The target is an adhesin.

Target sequence: MKFNFSALNKSLATALVSCAILGGAAAHAADSQSYTINLSATVPADSFQVIPVDSGWIDQTQTMGYDIATSKLQSFEKQFQYKNTAGAIQASLTGNLNTDGKPQLSNGTDVIPLAVKFNNVALSQTATTVVSESAAKAGGRTALNISQDDDKALTVNGSFTGSVAMIFEPVVAE

Starting binder, a 63-residue minibinder: DESNYDVDSEMAVIIPFGPDSGVPPYHGPPLVRFPKGSSPRERRRIRERERRRLQRRLRRLAQ

Structure prediction before any mutation:
């Protein structure tokens, strides 16, 4: 009489039913394998960055172009990448600012005030949010724009020099 | 923990314009440290103090 092995791998009660069949069914049931998958991940600590997308210019003196047709300075614009995993990003101007809180170029006698925007947000000596918390967590790219502050044709001439200094920082939660 | 401080970073940038400005370009992360467990008010005070120190440094570099 041939045997039957429906009560497989544990063979607890089924040994009573299949008297002539020993071991075969139980052996097949006992062959199940356990697997260990060793996984690891490293989640970096909170990060904050504001850096130029193209770093080739940032260690060099810059020039604002002059538009002959309009007699105005051409704007200076550079892309920056940003991220803050912990909150928004704020920015402020520092260094030599005029009475309106704006940087300026000078030839020694005359001045040309400059307007500074980051992410299309005008900067001043007061720290101002330039990247929202949600955008900063996502990370992205935006423009730093430095332009002539007023919309007037220049009537001054000569070699104009100056600097723009700014500070970017994560917003501290209250 | 020997790190009794939380550390934030800032990013300071100086962009000189013109061929003879006398101001070197600058970019770099000054660090701001807060005692662990410090209140939001204390952290604001510390950040304001460190911002003033950074502004003075940047003003010297921009001179």

All structures and binding outcomes here are computer predictions, and none has been measured.

## Design 1: Met11→Tyr

Met11→Tyr, in a binder loop, is predicted to bind about as well as the starting design. Methionine rests on the target's Phe48, while tyrosine also reaches Gln49, Val50 and Ile51, and both make a backbone hydrogen bond with Phe168. Covering more surface brings no evident gain here, so the starting design remains the incumbent, the best so far.

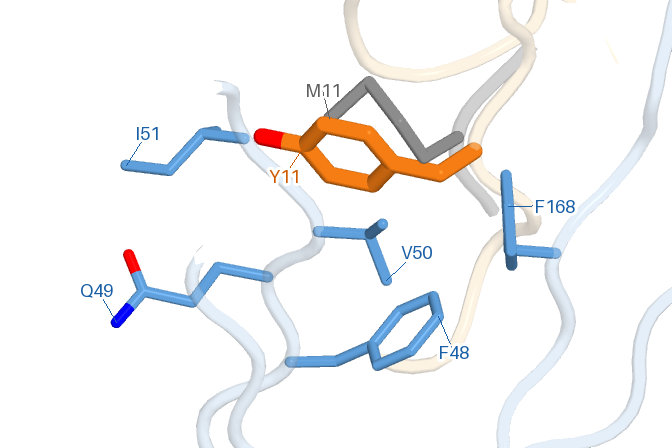
Met11→Tyr beside target Phe48, Val50, Ile51 and Phe168, with the old side chain gray, the new one orange and the target's residues blue. Here and below, any dashes link polar atoms that lie close in one sampled model; some don't hold up in repeat predictions, and the text doesn't count them.

## Design 2: Val13→Tyr

Val13→Tyr, in the binder's first strand, is predicted to stabilize the complex greatly. Valine packs against the target's Met166 and Phe168. Tyrosine keeps the Phe168 contact and the backbone pairing with Met166, extends to Pro52, Ile58 and Phe80, and hydrogen-bonds to the backbone of Val50. The ring probably fills hydrophobic space that valine cannot reach, with the hydroxyl anchoring its tip. Elsewhere, binder Tyr5 settles against target Asp46, Ser47 and Phe48. This design becomes the incumbent.

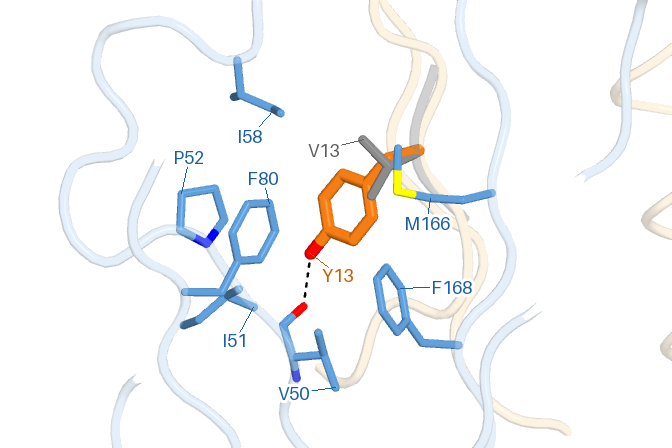
Val13→Tyr among target Val50, Pro52, Ile58, Phe80, Met166 and Phe168.

## Design 3: Arg47→His

With Arg47→His in its helix, the binder is predicted to bind worse. In the incumbent, arginine lies along the target's Glu169, Pro170 and Val172. Histidine hydrogen-bonds to Glu169 and still meets Val172, but lets go of Pro170. The new polar contact may be poor compensation for that lost packing.

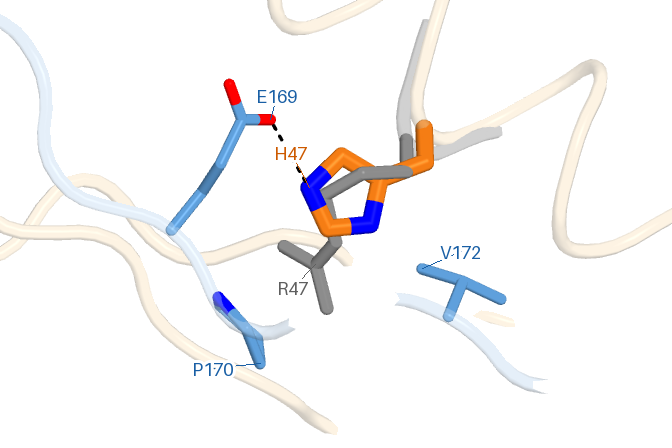
Arg47→His next to target Glu169, Pro170 and Val172.

## Design 4: Glu10→Arg

Glu10→Arg leaves predicted binding essentially unchanged. This loop glutamate only grazes the target's Phe48 and Val50, whereas arginine leans on Glu169. Opposite charges sound attractive, but no salt bridge appears. Binder Tyr5 also loses its contacts with target Asp46 through Phe48, which suggests that they matter little. The incumbent stays.

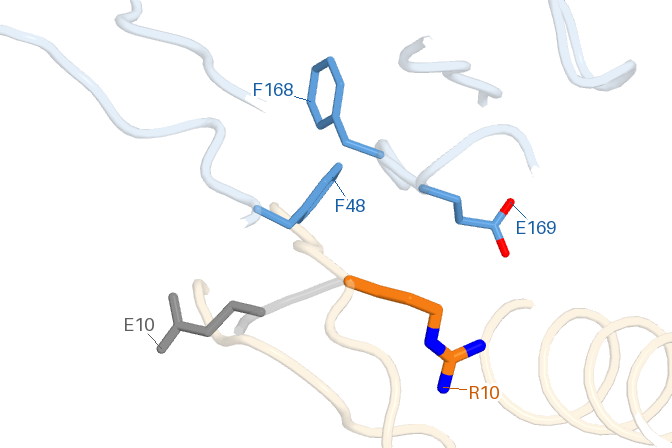
Glu10→Arg near target Phe48, Phe168 and Glu169, with the old binder laid onto the new pose.

## Design 5: Tyr13→Trp

Tyr13→Trp is predicted to destabilize the complex severely. Tryptophan preserves the packing on the target's Pro52, Ile58, Phe80 and Phe168 and adds Ile51 and Met166, but the hydrogen bond to the Val50 backbone is gone. The site seems to need a particular shape with a well-placed hydrogen-bond donor, which extra aromatic bulk does not replace.

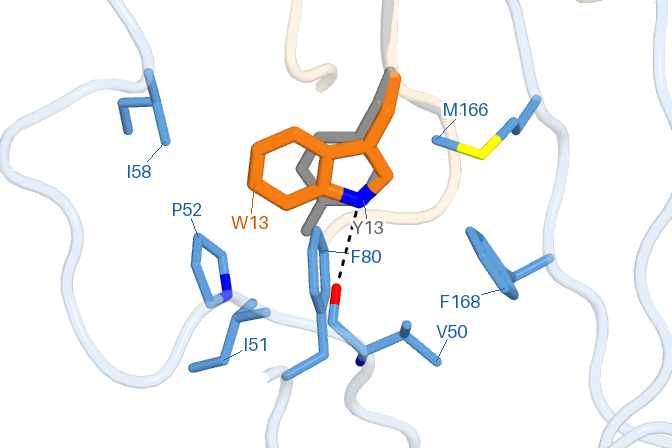
Tyr13→Trp among target Val50, Ile51, Pro52, Ile58, Phe80, Met166 and Phe168.

## Design 6: Tyr13→Lys

The Tyr13→Lys binder is predicted to bind far worse than the incumbent. Lysine retains the hydrogen bond to the target's Val50 backbone and touches Phe80 and Phe168, yet loses Pro52 and Ile58. The bond alone therefore looks insufficient. A thin, flexible chain probably fills the space poorly, and its charge may be costly in such hydrophobic surroundings.

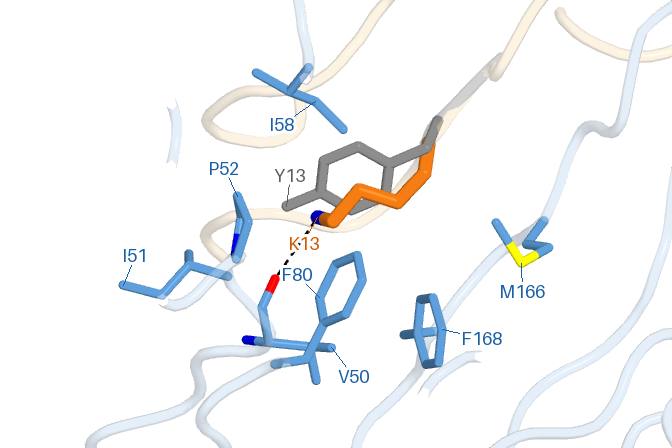
Tyr13→Lys among target Val50, Pro52, Ile58, Phe80 and Phe168.

## Design 7: Phe17→His

Phe17→His, further along the first strand, is predicted to destabilize the complex sharply. Phenylalanine sits against the target's Gln62, Thr63, Met64, Phe76, Leu105 and Ile146. Histidine keeps only Gln62 and Met64, along with the backbone hydrogen bond to Gly162. The smaller, more polar ring likely leaves the hydrophobic part of this pocket unfilled.

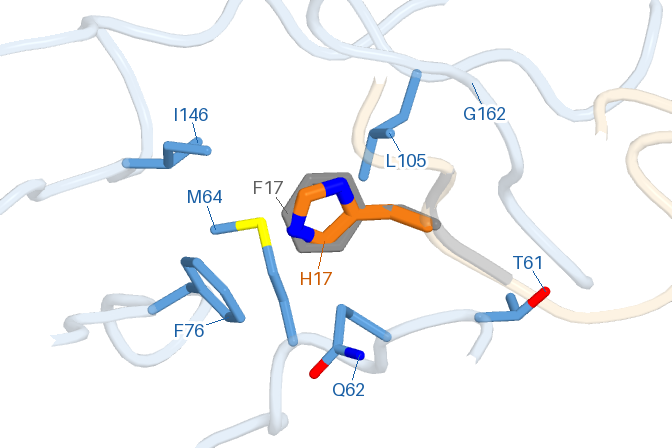
Phe17→His with target Gln62, Met64, Phe76, Leu105, Ile146 and Gly162.

## Design 8: Ser21→His

Predicted binding gets worse with Ser21→His, in the loop after that strand. Serine only brushes the target's Thr161 and Gly162, while histidine packs against them. Meanwhile, binder Val23 loses contact with target Ser163, so the larger side chain may fit only by disturbing its own loop.

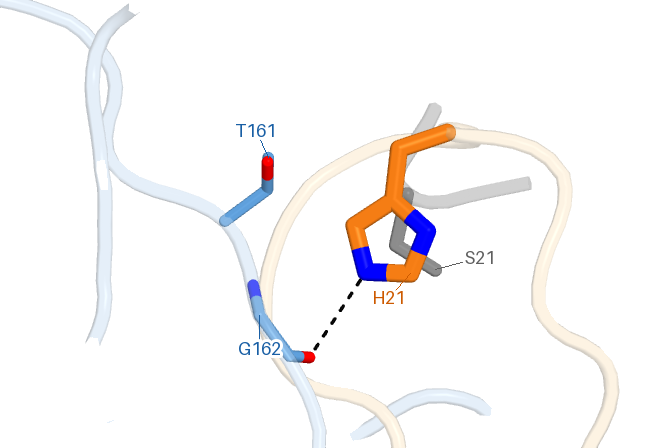
Ser21→His beside target Thr161 and Gly162.

## Design 9: Arg47→Leu

Arg47→Leu is predicted to bind better. Leucine gives up arginine's contacts with the target's Glu169 and Val172 but keeps Pro170. Nearby on the helix, binder Arg43 and Arg44 now pack on target Val172, and Arg44 hydrogen-bonds to the backbone of Ala173. A compact hydrophobic side chain plausibly suits the proline, which histidine failed to hold, and lets the neighbors settle closer. This is the new incumbent, carrying Tyr13 and Leu47.

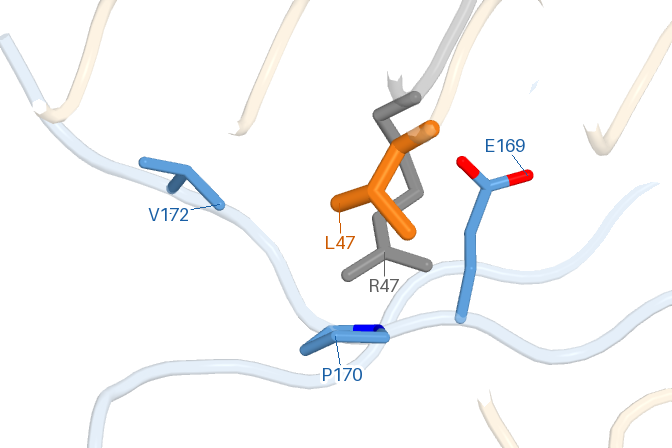
Arg47→Leu next to target Glu169, Pro170 and Val172.

## Design 10: Ile14→Lys

Ile14→Lys, in the first strand, is predicted to destabilize the complex. Isoleucine rests on the target's Ala165, and lysine touches both Ala165 and Ser163. However, binder Ile15 loses target Met166, Phe17 loses Leu105, and Val23 loses Ser163. Branched isoleucine favors strand geometry, so replacing it may loosen the neighbors' fit.

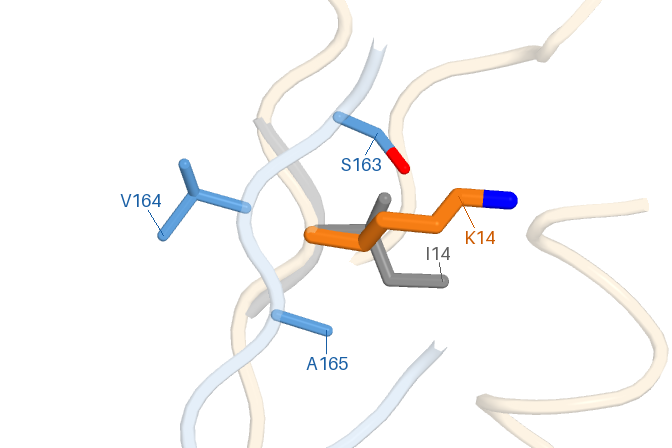
Ile14→Lys over target Ser163, Val164 and Ala165.

## Design 11: Tyr13→Met

For Tyr13→Met, the prediction is much worse binding. No reliable pose emerges, so methionine's contacts cannot be described. It has neither tyrosine's ring for packing on the target's Pro52, Ile58 and Phe80 nor a donor for the Val50 backbone. Hydrophobicity alone appears inadequate here.

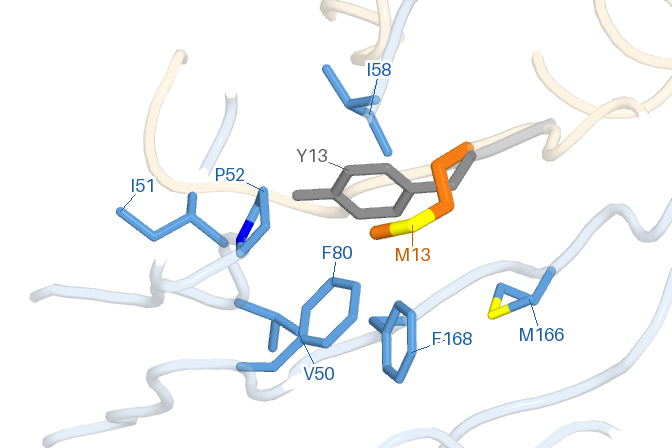
Tyr13→Met with target Val50, Pro52, Ile58, Phe80 and Phe168.

## Design 12: Ile15→Arg

Ile15→Arg is predicted to destabilize the complex drastically. In the incumbent, this strand residue packs against the target's Trp57, Gln62, Phe76 and Met166 and pairs its backbone with Val164. The mutant cannot be docked with confidence. Presumably a long, charged side chain has no comfortable place in this largely hydrophobic site.

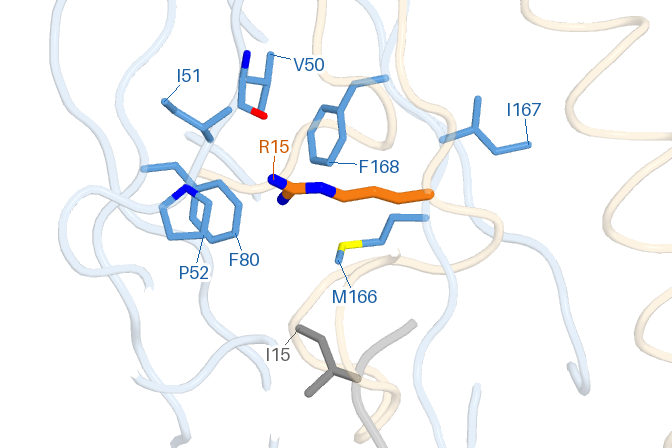
Ile15→Arg, with the variant laid onto the earlier design's pose, near target Val50, Phe80, Met166 and Phe168.

## Design 13: Arg59→His

Arg59→His, near the end of the binder's helix, makes no real difference to predicted binding. Arginine lies against the target's Gly95, while histidine only skims Gly95 and Asn96. That contact appears to contribute little, and the incumbent is kept.

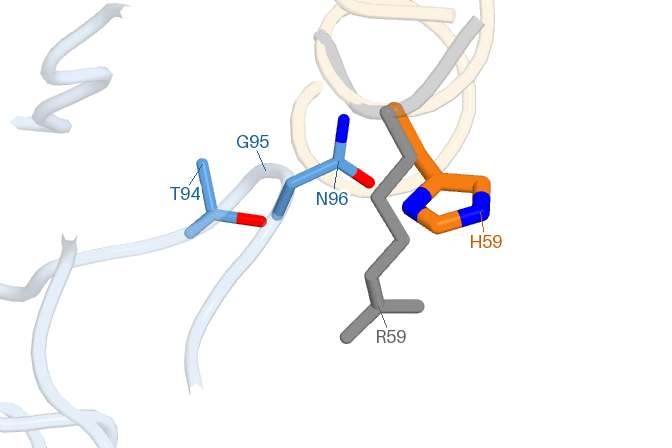
Arg59→His near target Thr94, Gly95 and Asn96.

## Design 14: Arg51→Ala

The helix mutation Arg51→Ala is predicted to bind far worse. Arginine forms a salt bridge with the target's Glu169. Without it the pose shifts, and alanine ends up against Gly95, its backbone hydrogen-bonded to Asn96. Binder Glu10 also comes close to the like-charged Glu169. The salt bridge probably helps hold the helix in position, though the shift makes it hard to isolate a single cause.

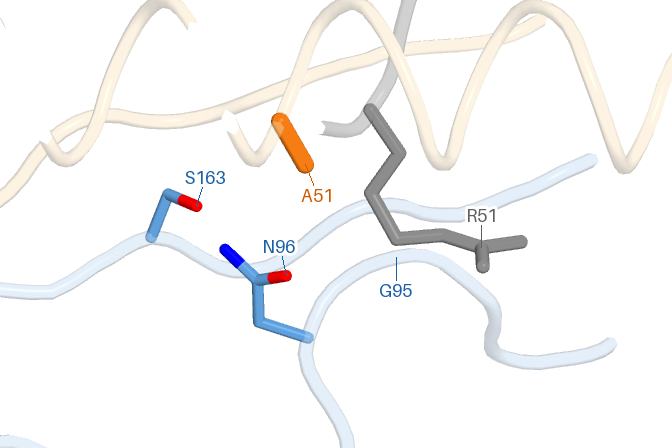
Arg51→Ala near target Gly95, Asn96 and Ser163, with the old binder laid onto the new pose.

## Design 15: Arg59→Leu

With Arg59→Leu, the complex is predicted to be about as stable as before. Leucine rests on the target's Gly95 just as arginine does. Since charged, polar and hydrophobic residues all fare alike, this position seems to be peripheral. Arg59 stays in the incumbent.

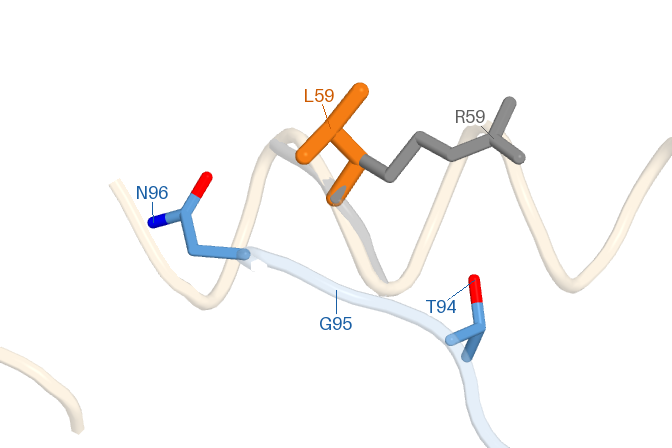
Arg59→Leu near target Thr94, Gly95 and Asn96.

## Design 16: Asp20→His

Asp20→His is predicted to bind neither better nor worse. Both residues make only glancing contact with the target's Thr161 from their loop, so removing the negative charge probably has little to act on. The mutation is not carried forward.

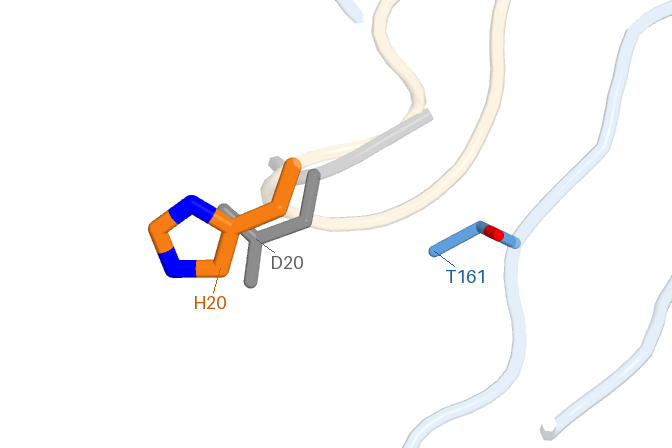
Asp20→His beside target Thr161.

## Design 17: Asp6→Glu

Predicted stability holds steady with Asp6→Glu, in the binder's N-terminal loop. Aspartate hydrogen-bonds to the target's Ser47, whereas glutamate makes a backbone hydrogen bond with Asp46. This looks like an even trade in a pliable segment, and the incumbent stands.

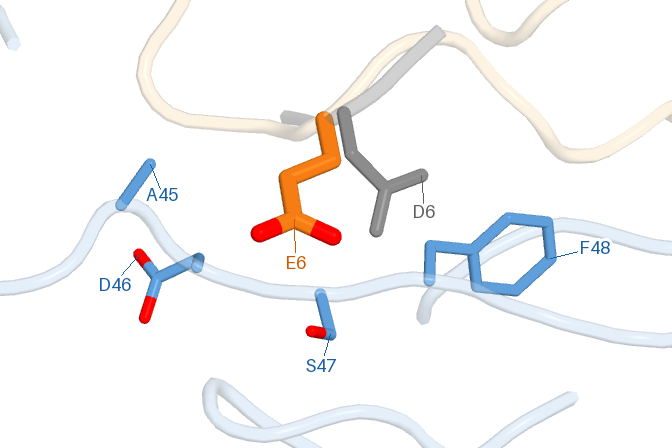
Asp6→Glu alongside target Ala45, Asp46, Ser47 and Phe48.

## Design 18: Met11→Phe

Met11→Phe is predicted to bind worse. In the incumbent, methionine's main contact is its backbone hydrogen bond with the target's Phe168. Phenylalanine keeps it and adds packing on Phe48, Gln49, Val50 and Ile51. Binder Tyr5 loses its hold on target Asp46 through Phe48, and binder Glu10 approaches the like-charged Glu169. Tyrosine packed similarly without penalty in the starting design, so these contacts do not clearly explain the loss, but neither ring helps.

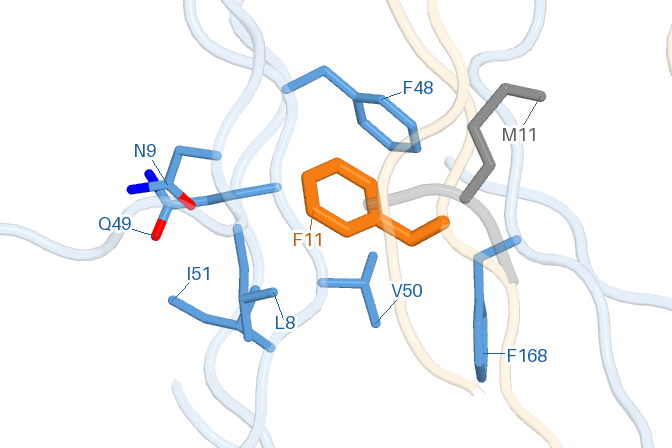
Met11→Phe beside target Phe48, Gln49, Val50, Ile51 and Phe168.

## Design 19: Phe17→His

Phe17→His, this time in the binder carrying Leu47, is predicted to destabilize the complex greatly. Phenylalanine still occupies the pocket lined by the target's Met64, Phe76, Leu105 and Ile146, but the histidine version yields no dependable pose. The gain at the helix evidently cannot make up for a poor fit in this pocket.

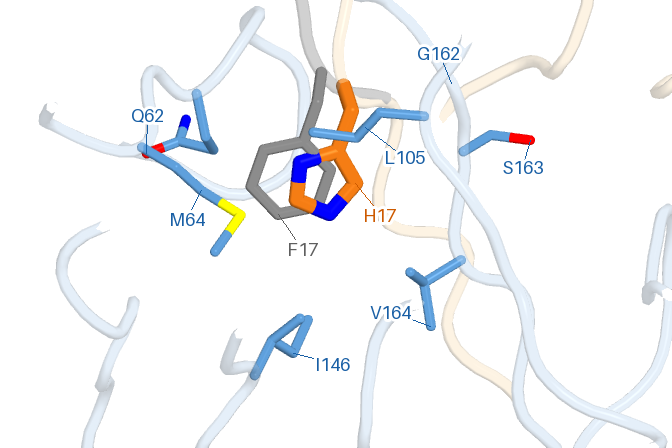
Phe17→His with target Gln62, Met64, Leu105, Ile146 and Val164.

## The resulting binder

The best design overall is design 9, which combines Val13→Tyr and Arg47→Leu. It is predicted to bind far better than the starting design, with a confidently modelled interface.

Final sequence: DESNYDVDSEMAYIIPFGPDSGVPPYHGPPLVRFPKGSSPRERRRILERERRRLQRRLRRLAQ

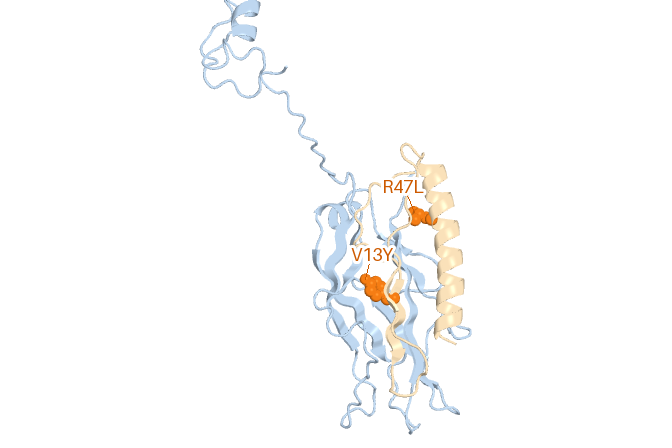
The whole final complex, with the target pale blue, the binder pale orange and the side chains that differ from the start as orange spheres.

## What this target wants

The predictions favor a binder strand that pairs its backbone with the target's Gly162, Val164 and Met166 on one side and Gln62 on the other, with alternate side chains filling hydrophobic sites. Binder position 13 does best with tyrosine, which combines ring packing with a hydrogen bond to the target's Val50 backbone. Position 15 suits an uncharged, hydrophobic residue such as isoleucine, and position 17 a nonpolar ring that reaches target Phe76, Leu105 and Ile146. Between the first two, position 14 prefers isoleucine to lysine.

On the binder's helix, the predictions favor leucine at 47 against target Pro170, and arginine at 51 for the salt bridge with Glu169. Binder positions 6, 10, 20 and 59 tolerate the changes tried but gain nothing from them.

Avoid charged or more polar replacements at the strand's anchors, swapping Tyr13 for something that offers only packing or only the hydrogen bond, and truncating Arg51. Extra bulk at binder loop positions 11 and 21 touches more of the target without improving predicted binding, and can make it worse.